# Nanobody substitutions against a PemK/MazF family toxin

The target is a type II toxin-antitoxin system PemK/MazF family toxin from Betaproteobacteria.

Target sequence: MSRTWPTPAVGDIVWCRFPELPDLQPGPKPRPALVIGVETRSDGVNVPVAYGTSQRVDQLLAGEFSITRNFHAQAFLLAGLAEDTKFNLGEVVELPWQDRYFGVPPRPKHGQTPKLGTLHASVYQAAAAAHD

Starting nanobody, numbered sequentially along the chain: QVQLVESGGGLVQAGGSLRLSCTASGRLSSSYGIAWFRQAPGKERDRVSAIQWSGDNTWYHDSVKGRFTISRDNAKNTVYLQMNSLKPEDTAVYYCAAGLWLLLGRIERVKYWGQGTQVTVSS

Backbone model:
Amino acid sequence: MSRTWPTPAVGDIVWCRFPELPDLQPGPKPRPALVIGVETRSDGVNVPVAYGTSQRVDQLLAGEFSITRNFHAQAFLLAGLAEDTKFNLGEVVELPWQDRYFGVPPRPKHGQTPKLGTLHASVYQAAAAAHD
Amino acid sequence: QVQLVESGGGLVQAGGSLRLSCTASGRLSSSYGIAWFRQAPGKERDRVSAIQWSGDNTWYHDSVKGRFTISRDNAKNTVYLQMNSLKPEDTAVYYCAAGLWLLLGRIERVKYWGQGTQVTVSS
């Protein structure tokens, strides 16, 4: 029986085995991913997600925005991040909302679900405006 | 498949008001938003305002904050752009656009475009 979790909401930060593109198999290292959409289909739920990385967080490229402990303290806590993180809205992959791609994070704060947290209102403008 | 139809454009004096409408025919995902873009002659198409299809979040370009208001009437599948205190600089073709809400800042991620409606603000 496949593990099922509550369907996420747009703006949720989730623990994701994000693929190492162009390969679409689950990646070996889970990391934060931002839920961009939720697509309900007859055979299940699919979510487009944006990749999160703690590398080069101070060097934002087109389509990127960051959440950092020092400059976005409340947003950092609400997102459930362990490290300063940037998300790339230019690199979005649609994945099935299944245990193959999403797992419960270490030290879960939202029960036995993949949810780390959610995007704080204070960073929505940065996410929406990430390099038009 | 979704079609977006704009209306409400026209000629108006500086300082005047117009209300643009964008009506969606067909079903949009709750993850979507509607954005207004505008394109002045010789300029690139720029995002003016955006609204979540199923939520309360909105976005405004700094040049229109306090003058333009975006709103939604779910019963009519329609998004409105109320444009007050219009300036000659607001003259452009205004386009309604739909796509995933968090990606609407990126023109290449827009999934559906309207045909556009001309707004001309005379001094």

All structures and outcomes here are computed predictions, not measurements, and real binding may differ.

## CDR3 and CDR2 at the target surface

Step 1. Binder Leu100, in CDR3, rests against target Ile36. Does changing Leu100 to Tyr strengthen binding?

Prediction: No, binding gets weaker. The variant cannot be placed reliably on the target, so contacts cannot explain why tyrosine fares poorly in this background. The starting design remains the parent sequence, on which the next step builds.

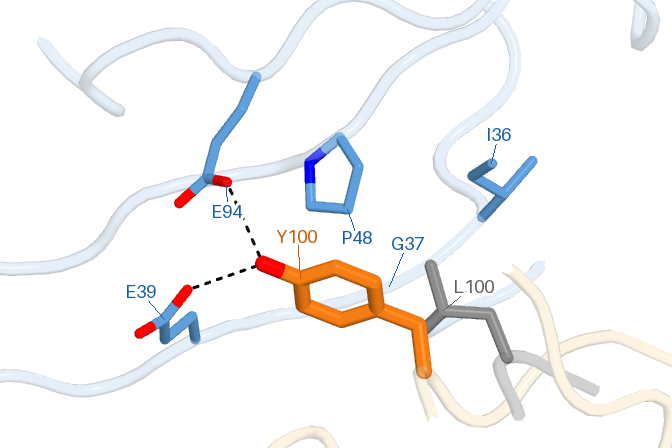
Leu100 to Tyr, with the old side chain gray, the new one orange, and target residues including Ile36, Glu39 and Pro48 blue. Here and below, any dashes link polar atoms that lie close in one sampled model; the text follows the consensus of the predictions, so the two can differ.

Step 2. Binder Asn57, in CDR2, grazes target Tyr124. In CDR3, Gly105 grazes target Ala128 and Asp132, while Glu108 has no steady partner. Do Asn57 to Phe, Gly105 to Tyr and Glu108 to Asn leave the target bound more firmly?

Prediction: Yes, far more firmly. Phe57 lies against target Tyr124 and Gln125, and Tyr105 against target Ala128 and His131. Asn108 stays unengaged, while binder Trp101 gains contact with target Val10. The new rings probably cover helical surface that the small residues left exposed, though this step cannot apportion credit. All three substitutions enter the parent sequence.

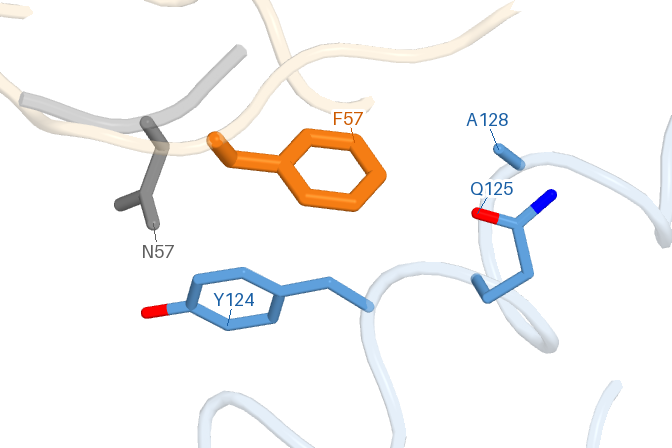
Asn57 to Phe beside target Tyr124, Gln125 and Ala128.

Step 3. Binder Tyr105 contacts target Ala128 and His131, and its CDR3 neighbor Arg106 also meets His131. Should Tyr105 to Trp with Arg106 to Lys be avoided?

Prediction: Yes, binding drops. Trp105 touches target Ala128 and hydrogen-bonds to its backbone, but leaves His131. Lys106 contacts target Leu89 and His131 and forms a salt bridge with Asp132, while binder Arg47 gains a hydrogen bond to His131. These added interactions do not explain the decline, and neither substitution is kept.

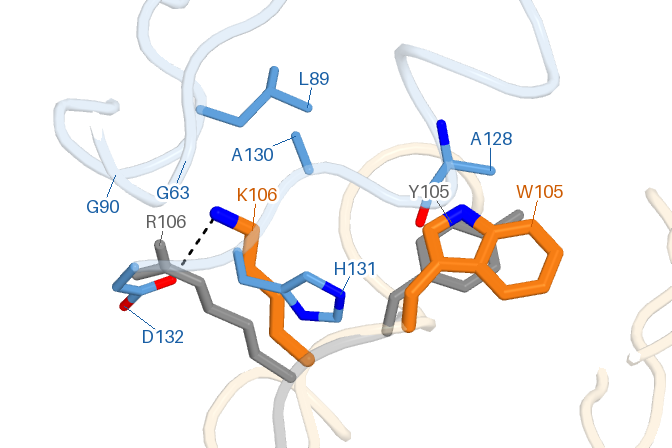
Tyr105 to Trp and Arg106 to Lys near target Leu89, Ala128, His131 and Asp132.

Step 4. Binder Leu102, in CDR3, sits against target Ile36. Before Leu102 to Phe goes on the order sheet, does it hurt binding?

Prediction: Yes, binding suffers greatly, and no dependable bound arrangement emerges. A broad, rigid ring may fit this spot less well than an aliphatic chain. The parent sequence keeps Leu102.

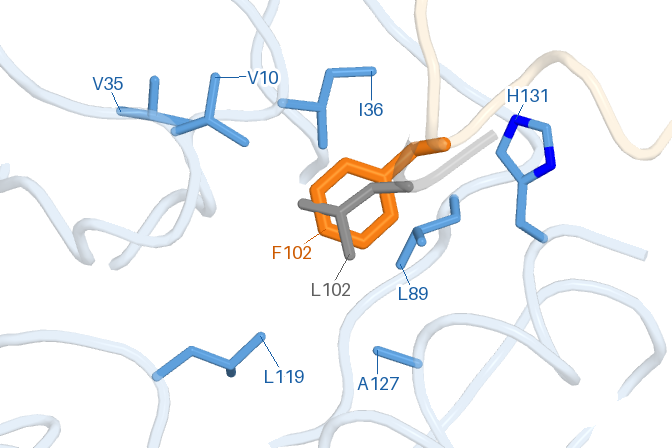
Leu102 to Phe among target Val10, Val35, Ile36 and Leu119.

Step 5. Binder Tyr105 covers target Ala128 and His131. Does reverting Tyr105 to Gly give tighter or looser binding than the parent sequence?

Prediction: Looser. Glycine only brushes those two residues. This reversal isolates part of step 2 and suggests that the ring contributes by covering target surface. Tyr105 stays.

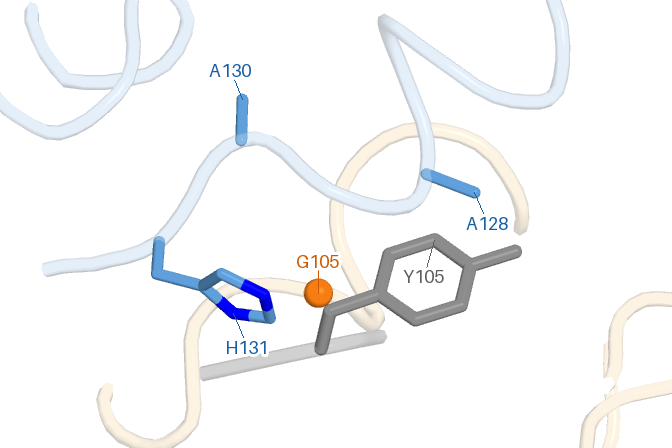
Tyr105 to Gly beside target Ala128, Ala130 and His131.

## Around the target's Ile36 and Tyr124

Step 6. Binder Leu102 meets target Ile36, and binder Tyr105 meets target Ala128 and His131. Does Leu102 to Met with Tyr105 to Phe strengthen binding?

Prediction: Yes, it strengthens binding. Met102 reaches target Leu34 as well as Ile36, while Phe105 only skims target Ala128, His131 and Asp132. Binder Leu100 gains contact with target Pro48, binder Arg106 hydrogen-bonds to the backbone of target Leu89, and binder Trp101 loses target Val10.

Flexible, unbranched methionine may follow this hydrophobic surface better than leucine or phenylalanine, but its effect is not isolated. Both substitutions join the parent sequence.

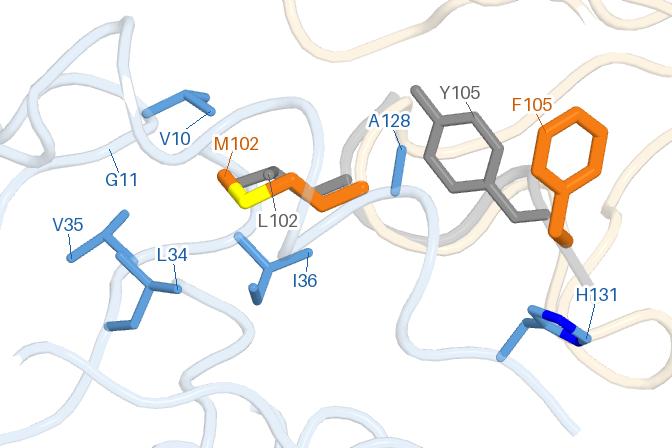
Leu102 to Met and Tyr105 to Phe with target Leu34, Ile36, Ala128 and His131.

Step 7. In the binder's CDR3, Trp101 leans on target Tyr124, and Met102 on target Leu34 and Ile36. Do Trp101 to Phe and Met102 to Leu leave the target held more firmly?

Prediction: No, less firmly. Phe101 scarcely reaches target Tyr124, and Leu102 contacts Ile36 and Tyr124 but misses Leu34. Either shorter side chain could account for the loss. The parent sequence is unchanged.

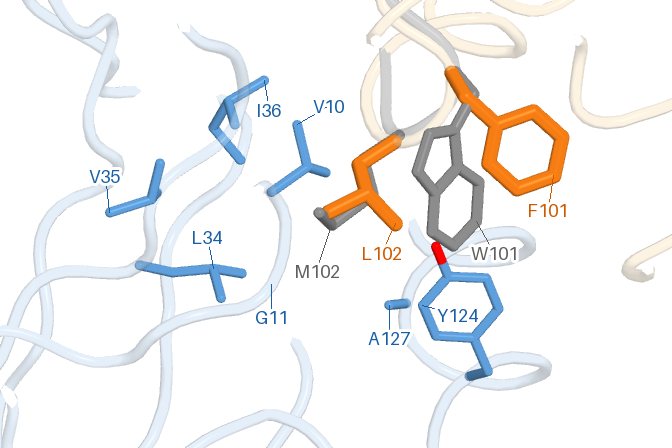
Trp101 to Phe and Met102 to Leu near target Leu34, Ile36 and Tyr124.

Step 8. Binder Phe57 spans Tyr124, Gln125 and Ala128 on the target's helix, where binder Trp101 also meets Tyr124. Should Phe57 to Asp with Trp101 to Phe be avoided?

Prediction: Yes, binding drops sharply, and the binder's placement becomes uncertain. Aspartate would put a charge against a largely nonpolar patch, a plausible cost, though the smaller ring at 101 may contribute. Both are discarded.

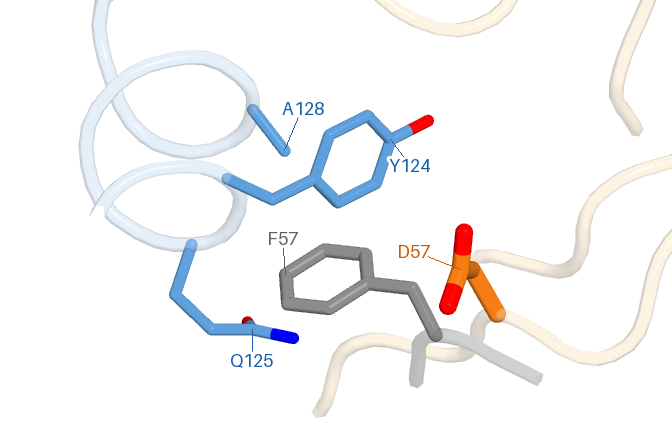
Phe57 to Asp beside target Tyr124, Gln125 and Ala128.

Step 9. In the binder's CDR2, Gln52 lightly touches target Tyr124, while Phe57 covers target Tyr124, Gln125 and Ala128. Before ordering Gln52 to Glu with Phe57 to Trp, should we expect binding to suffer?

Prediction: Yes, it suffers badly. Glu52 has no lasting target contact, and Trp57 retains Tyr124 and Ala128 but loses Gln125. The added charge or larger ring may be responsible, but these modest contact changes hardly explain so large a drop. Neither is carried forward.

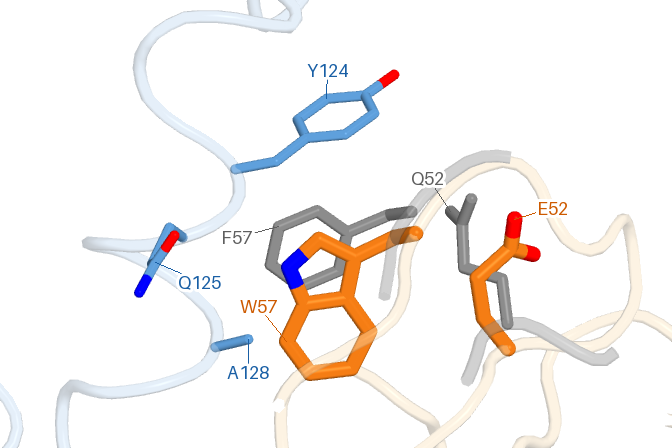
Gln52 to Glu and Phe57 to Trp with target Tyr124, Gln125 and Ala128.

## The target's loops and helix

Step 10. Binder Leu100 now touches target Ile36 and Pro48. Does Leu100 to Tyr make the current parent sequence bind more tightly or more loosely?

Prediction: More tightly. Tyr100 keeps both contacts, extends to target Gly37 and Glu39, and hydrogen-bonds to Glu39. Tyrosine seems suited to this loop, offering a ring for the nonpolar part and a hydroxyl for the acidic residue. It enters the parent sequence.

The same substitution weakens predicted binding in step 1. The changes adopted since may seat the binder so that the ring fits, which shows why a substitution can deserve another test in a new background.

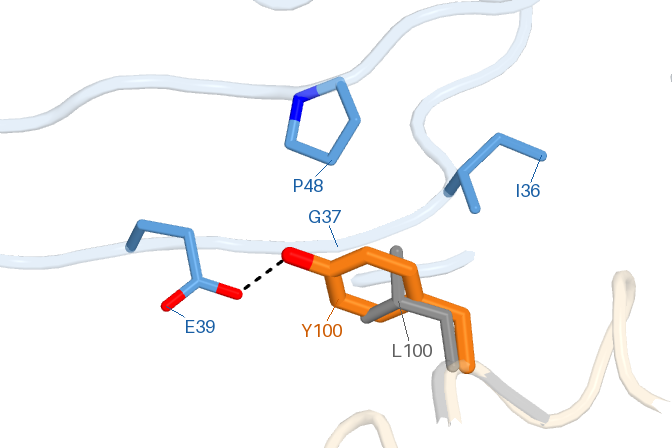
Leu100 to Tyr beside target Ile36, Gly37, Glu39 and Pro48.

Step 11. Binder Phe57 lies across target Tyr124, Gln125 and Ala128, and the backbone of Ile107, in CDR3, hydrogen-bonds to target Asp132. Does Phe57 to Ser with Ile107 to Thr strengthen binding?

Prediction: No, binding gets much weaker. Ser57 only grazes target Tyr124, while Thr107 still hydrogen-bonds to Asp132. The binder loses Arg47's hydrogen bond to target His131, Trp59's contact with target Ala128 and Arg106's with target Gly90.

Binder Ser29 and Trp101 gain hydrogen bonds to target Glu39 and Tyr124 respectively, and binder Met102 reaches Tyr124. These gains probably cannot replace the ring's coverage of the helix, although Thr107 may share the blame. The parent sequence stands.

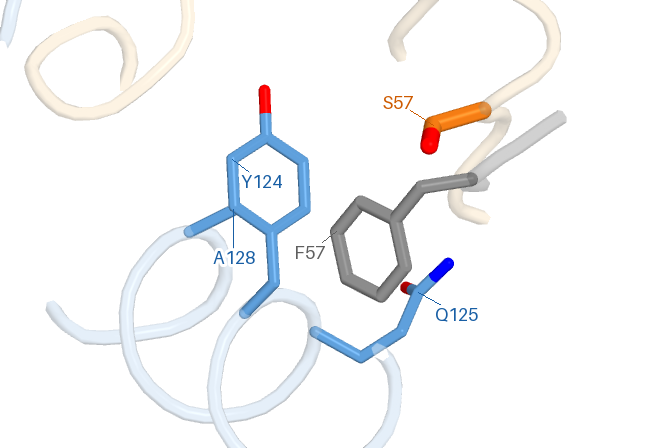
Phe57 to Ser beside target Tyr124, Gln125 and Ala128.

Step 12. Binder Tyr100 engages target Ile36, Gly37, Glu39 and Pro48, while binder Phe105 skims target Ala128, His131 and Asp132. Do Tyr100 to Gly and Phe105 to Lys leave the target bound more firmly?

Prediction: No, far less firmly, with no trustworthy model of the complex. Glycine removes a well-engaged side chain and may loosen CDR3, while lysine trades a ring for a charge. Either could matter, and neither is kept.

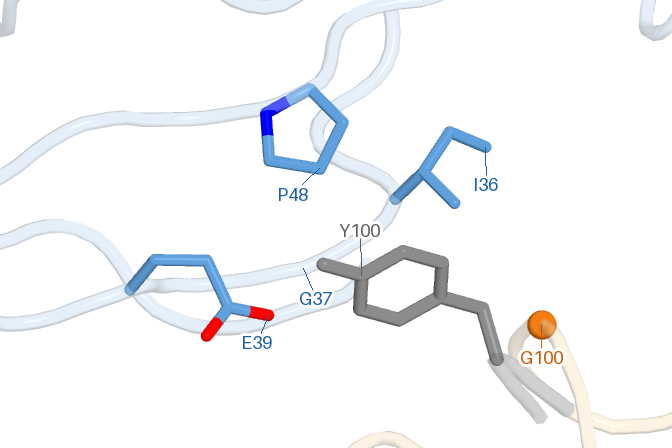
Tyr100 to Gly, overlaid on the parent sequence's pose, with target Ile36, Gly37, Glu39 and Pro48.

Step 13. Binder Arg106 lies along target Leu89 and Gly90 and forms a salt bridge with Asp132. Should Arg106 to Gly be avoided?

Prediction: Yes, binding drops steeply. Gly106 makes only glancing contact with target Asp132, and binder Ile107 loses its backbone hydrogen bond to that residue. Binder Phe105 settles against target Ala128 without making up the loss. Arginine probably ties two target loops to the binder while steadying CDR3, and it stays.

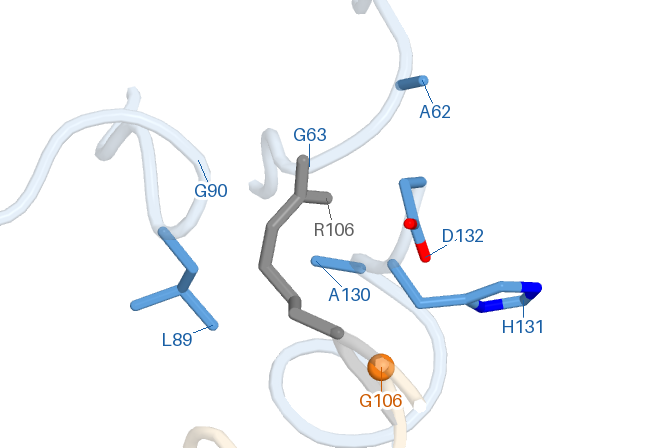
Arg106 to Gly near target Leu89, Gly90, His131 and Asp132.

Step 14. Binder Ser31, in CDR1, hydrogen-bonds to the backbone of target Val38. In CDR3, Tyr100 engages target Ile36, Gly37, Glu39 and Pro48, and Leu103 nestles among target Ile36, Leu89 and Val92. Before Ser31 to Lys, Tyr100 to Asp and Leu103 to Gln are ordered together, do they hurt binding?

Prediction: Yes, severely, and the binder finds no reliable position. Asp100 could repel target Glu39, Gln103 brings a polar group to a hydrophobic patch, and Lys31 may forfeit the hydrogen bond. These possibilities cannot be separated, and all three are dropped.

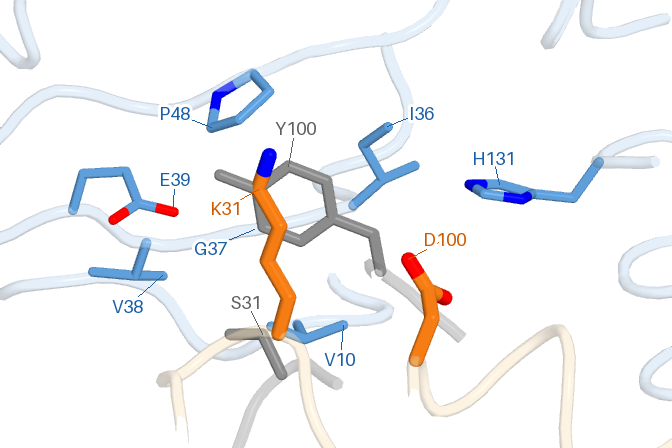
Tyr100 to Asp and Ser31 to Lys near target Ile36, Val38, Glu39 and Pro48.

Step 15. Binder Phe57 covers target Tyr124, Gln125 and Ala128. In CDR3, Phe105 brushes target Ala128, His131 and Asp132, and Arg109 just reaches target Val92. Does combining Phe57 to Leu, Phe105 to Pro and Arg109 to Val give tighter or looser binding?

Prediction: Much looser, with no convincing bound structure. Leucine may cover the helix less fully, and proline may distort CDR3, but no single cause is established. The parent sequence is retained.

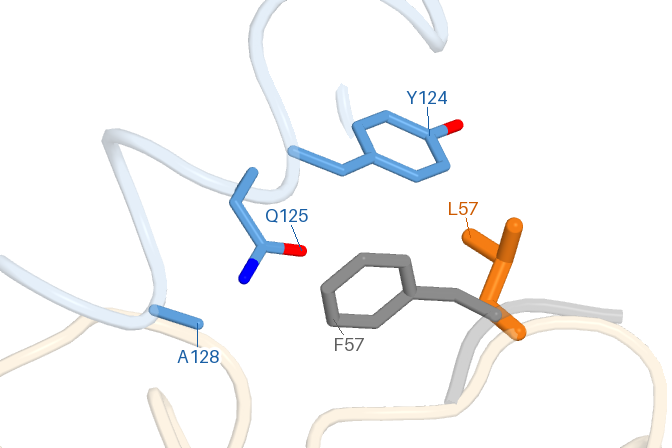
Phe57 to Leu, overlaid on the parent sequence's pose, with target Tyr124, Gln125 and Ala128.

## The whole interface

The best design comes from step 10 and carries Asn57 to Phe, Leu100 to Tyr, Leu102 to Met, Gly105 to Phe and Glu108 to Asn. Its interface is confidently modelled, and its predicted binding is far better than the starting design's.

Final sequence: QVQLVESGGGLVQAGGSLRLSCTASGRLSSSYGIAWFRQAPGKERDRVSAIQWSGDFTWYHDSVKGRFTISRDNAKNTVYLQMNSLKPEDTAVYYCAAGYWMLLFRINRVKYWGQGTQVTVSS

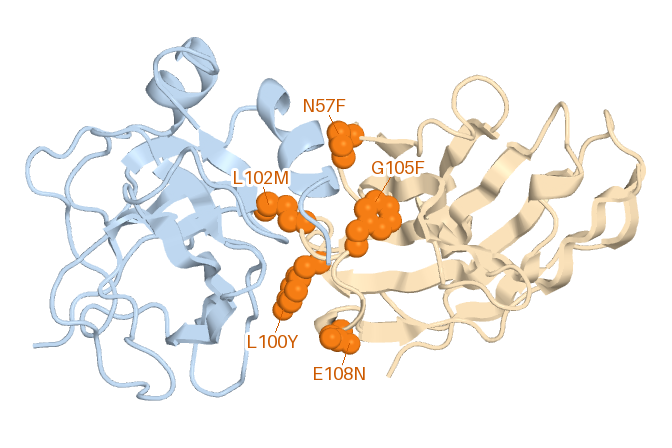
The final complex, with the target pale blue, the binder pale orange and side chains that differ from the start as orange spheres.

On the target's helix, the predictions favor aromatic coverage from binder Phe57, supported by Trp59 and Trp101. Around target Ile36, they favor aliphatic chains at binder positions 102 and 103, here methionine and leucine. With the other substitutions in place, binder Tyr100 adds coverage and a hydrogen bond to target Glu39. Binder Arg106 supplies a long, positive side chain for target Asp132, and position 105 appears to suit a single aromatic ring.

The predictions argue directly against phenylalanine at binder position 102 and glycine at 105 or 106. Replacing Phe57, shrinking Trp101, making 103 polar or putting glycine or aspartate at 100 also looks unfavorable, though that evidence comes only from combined substitutions.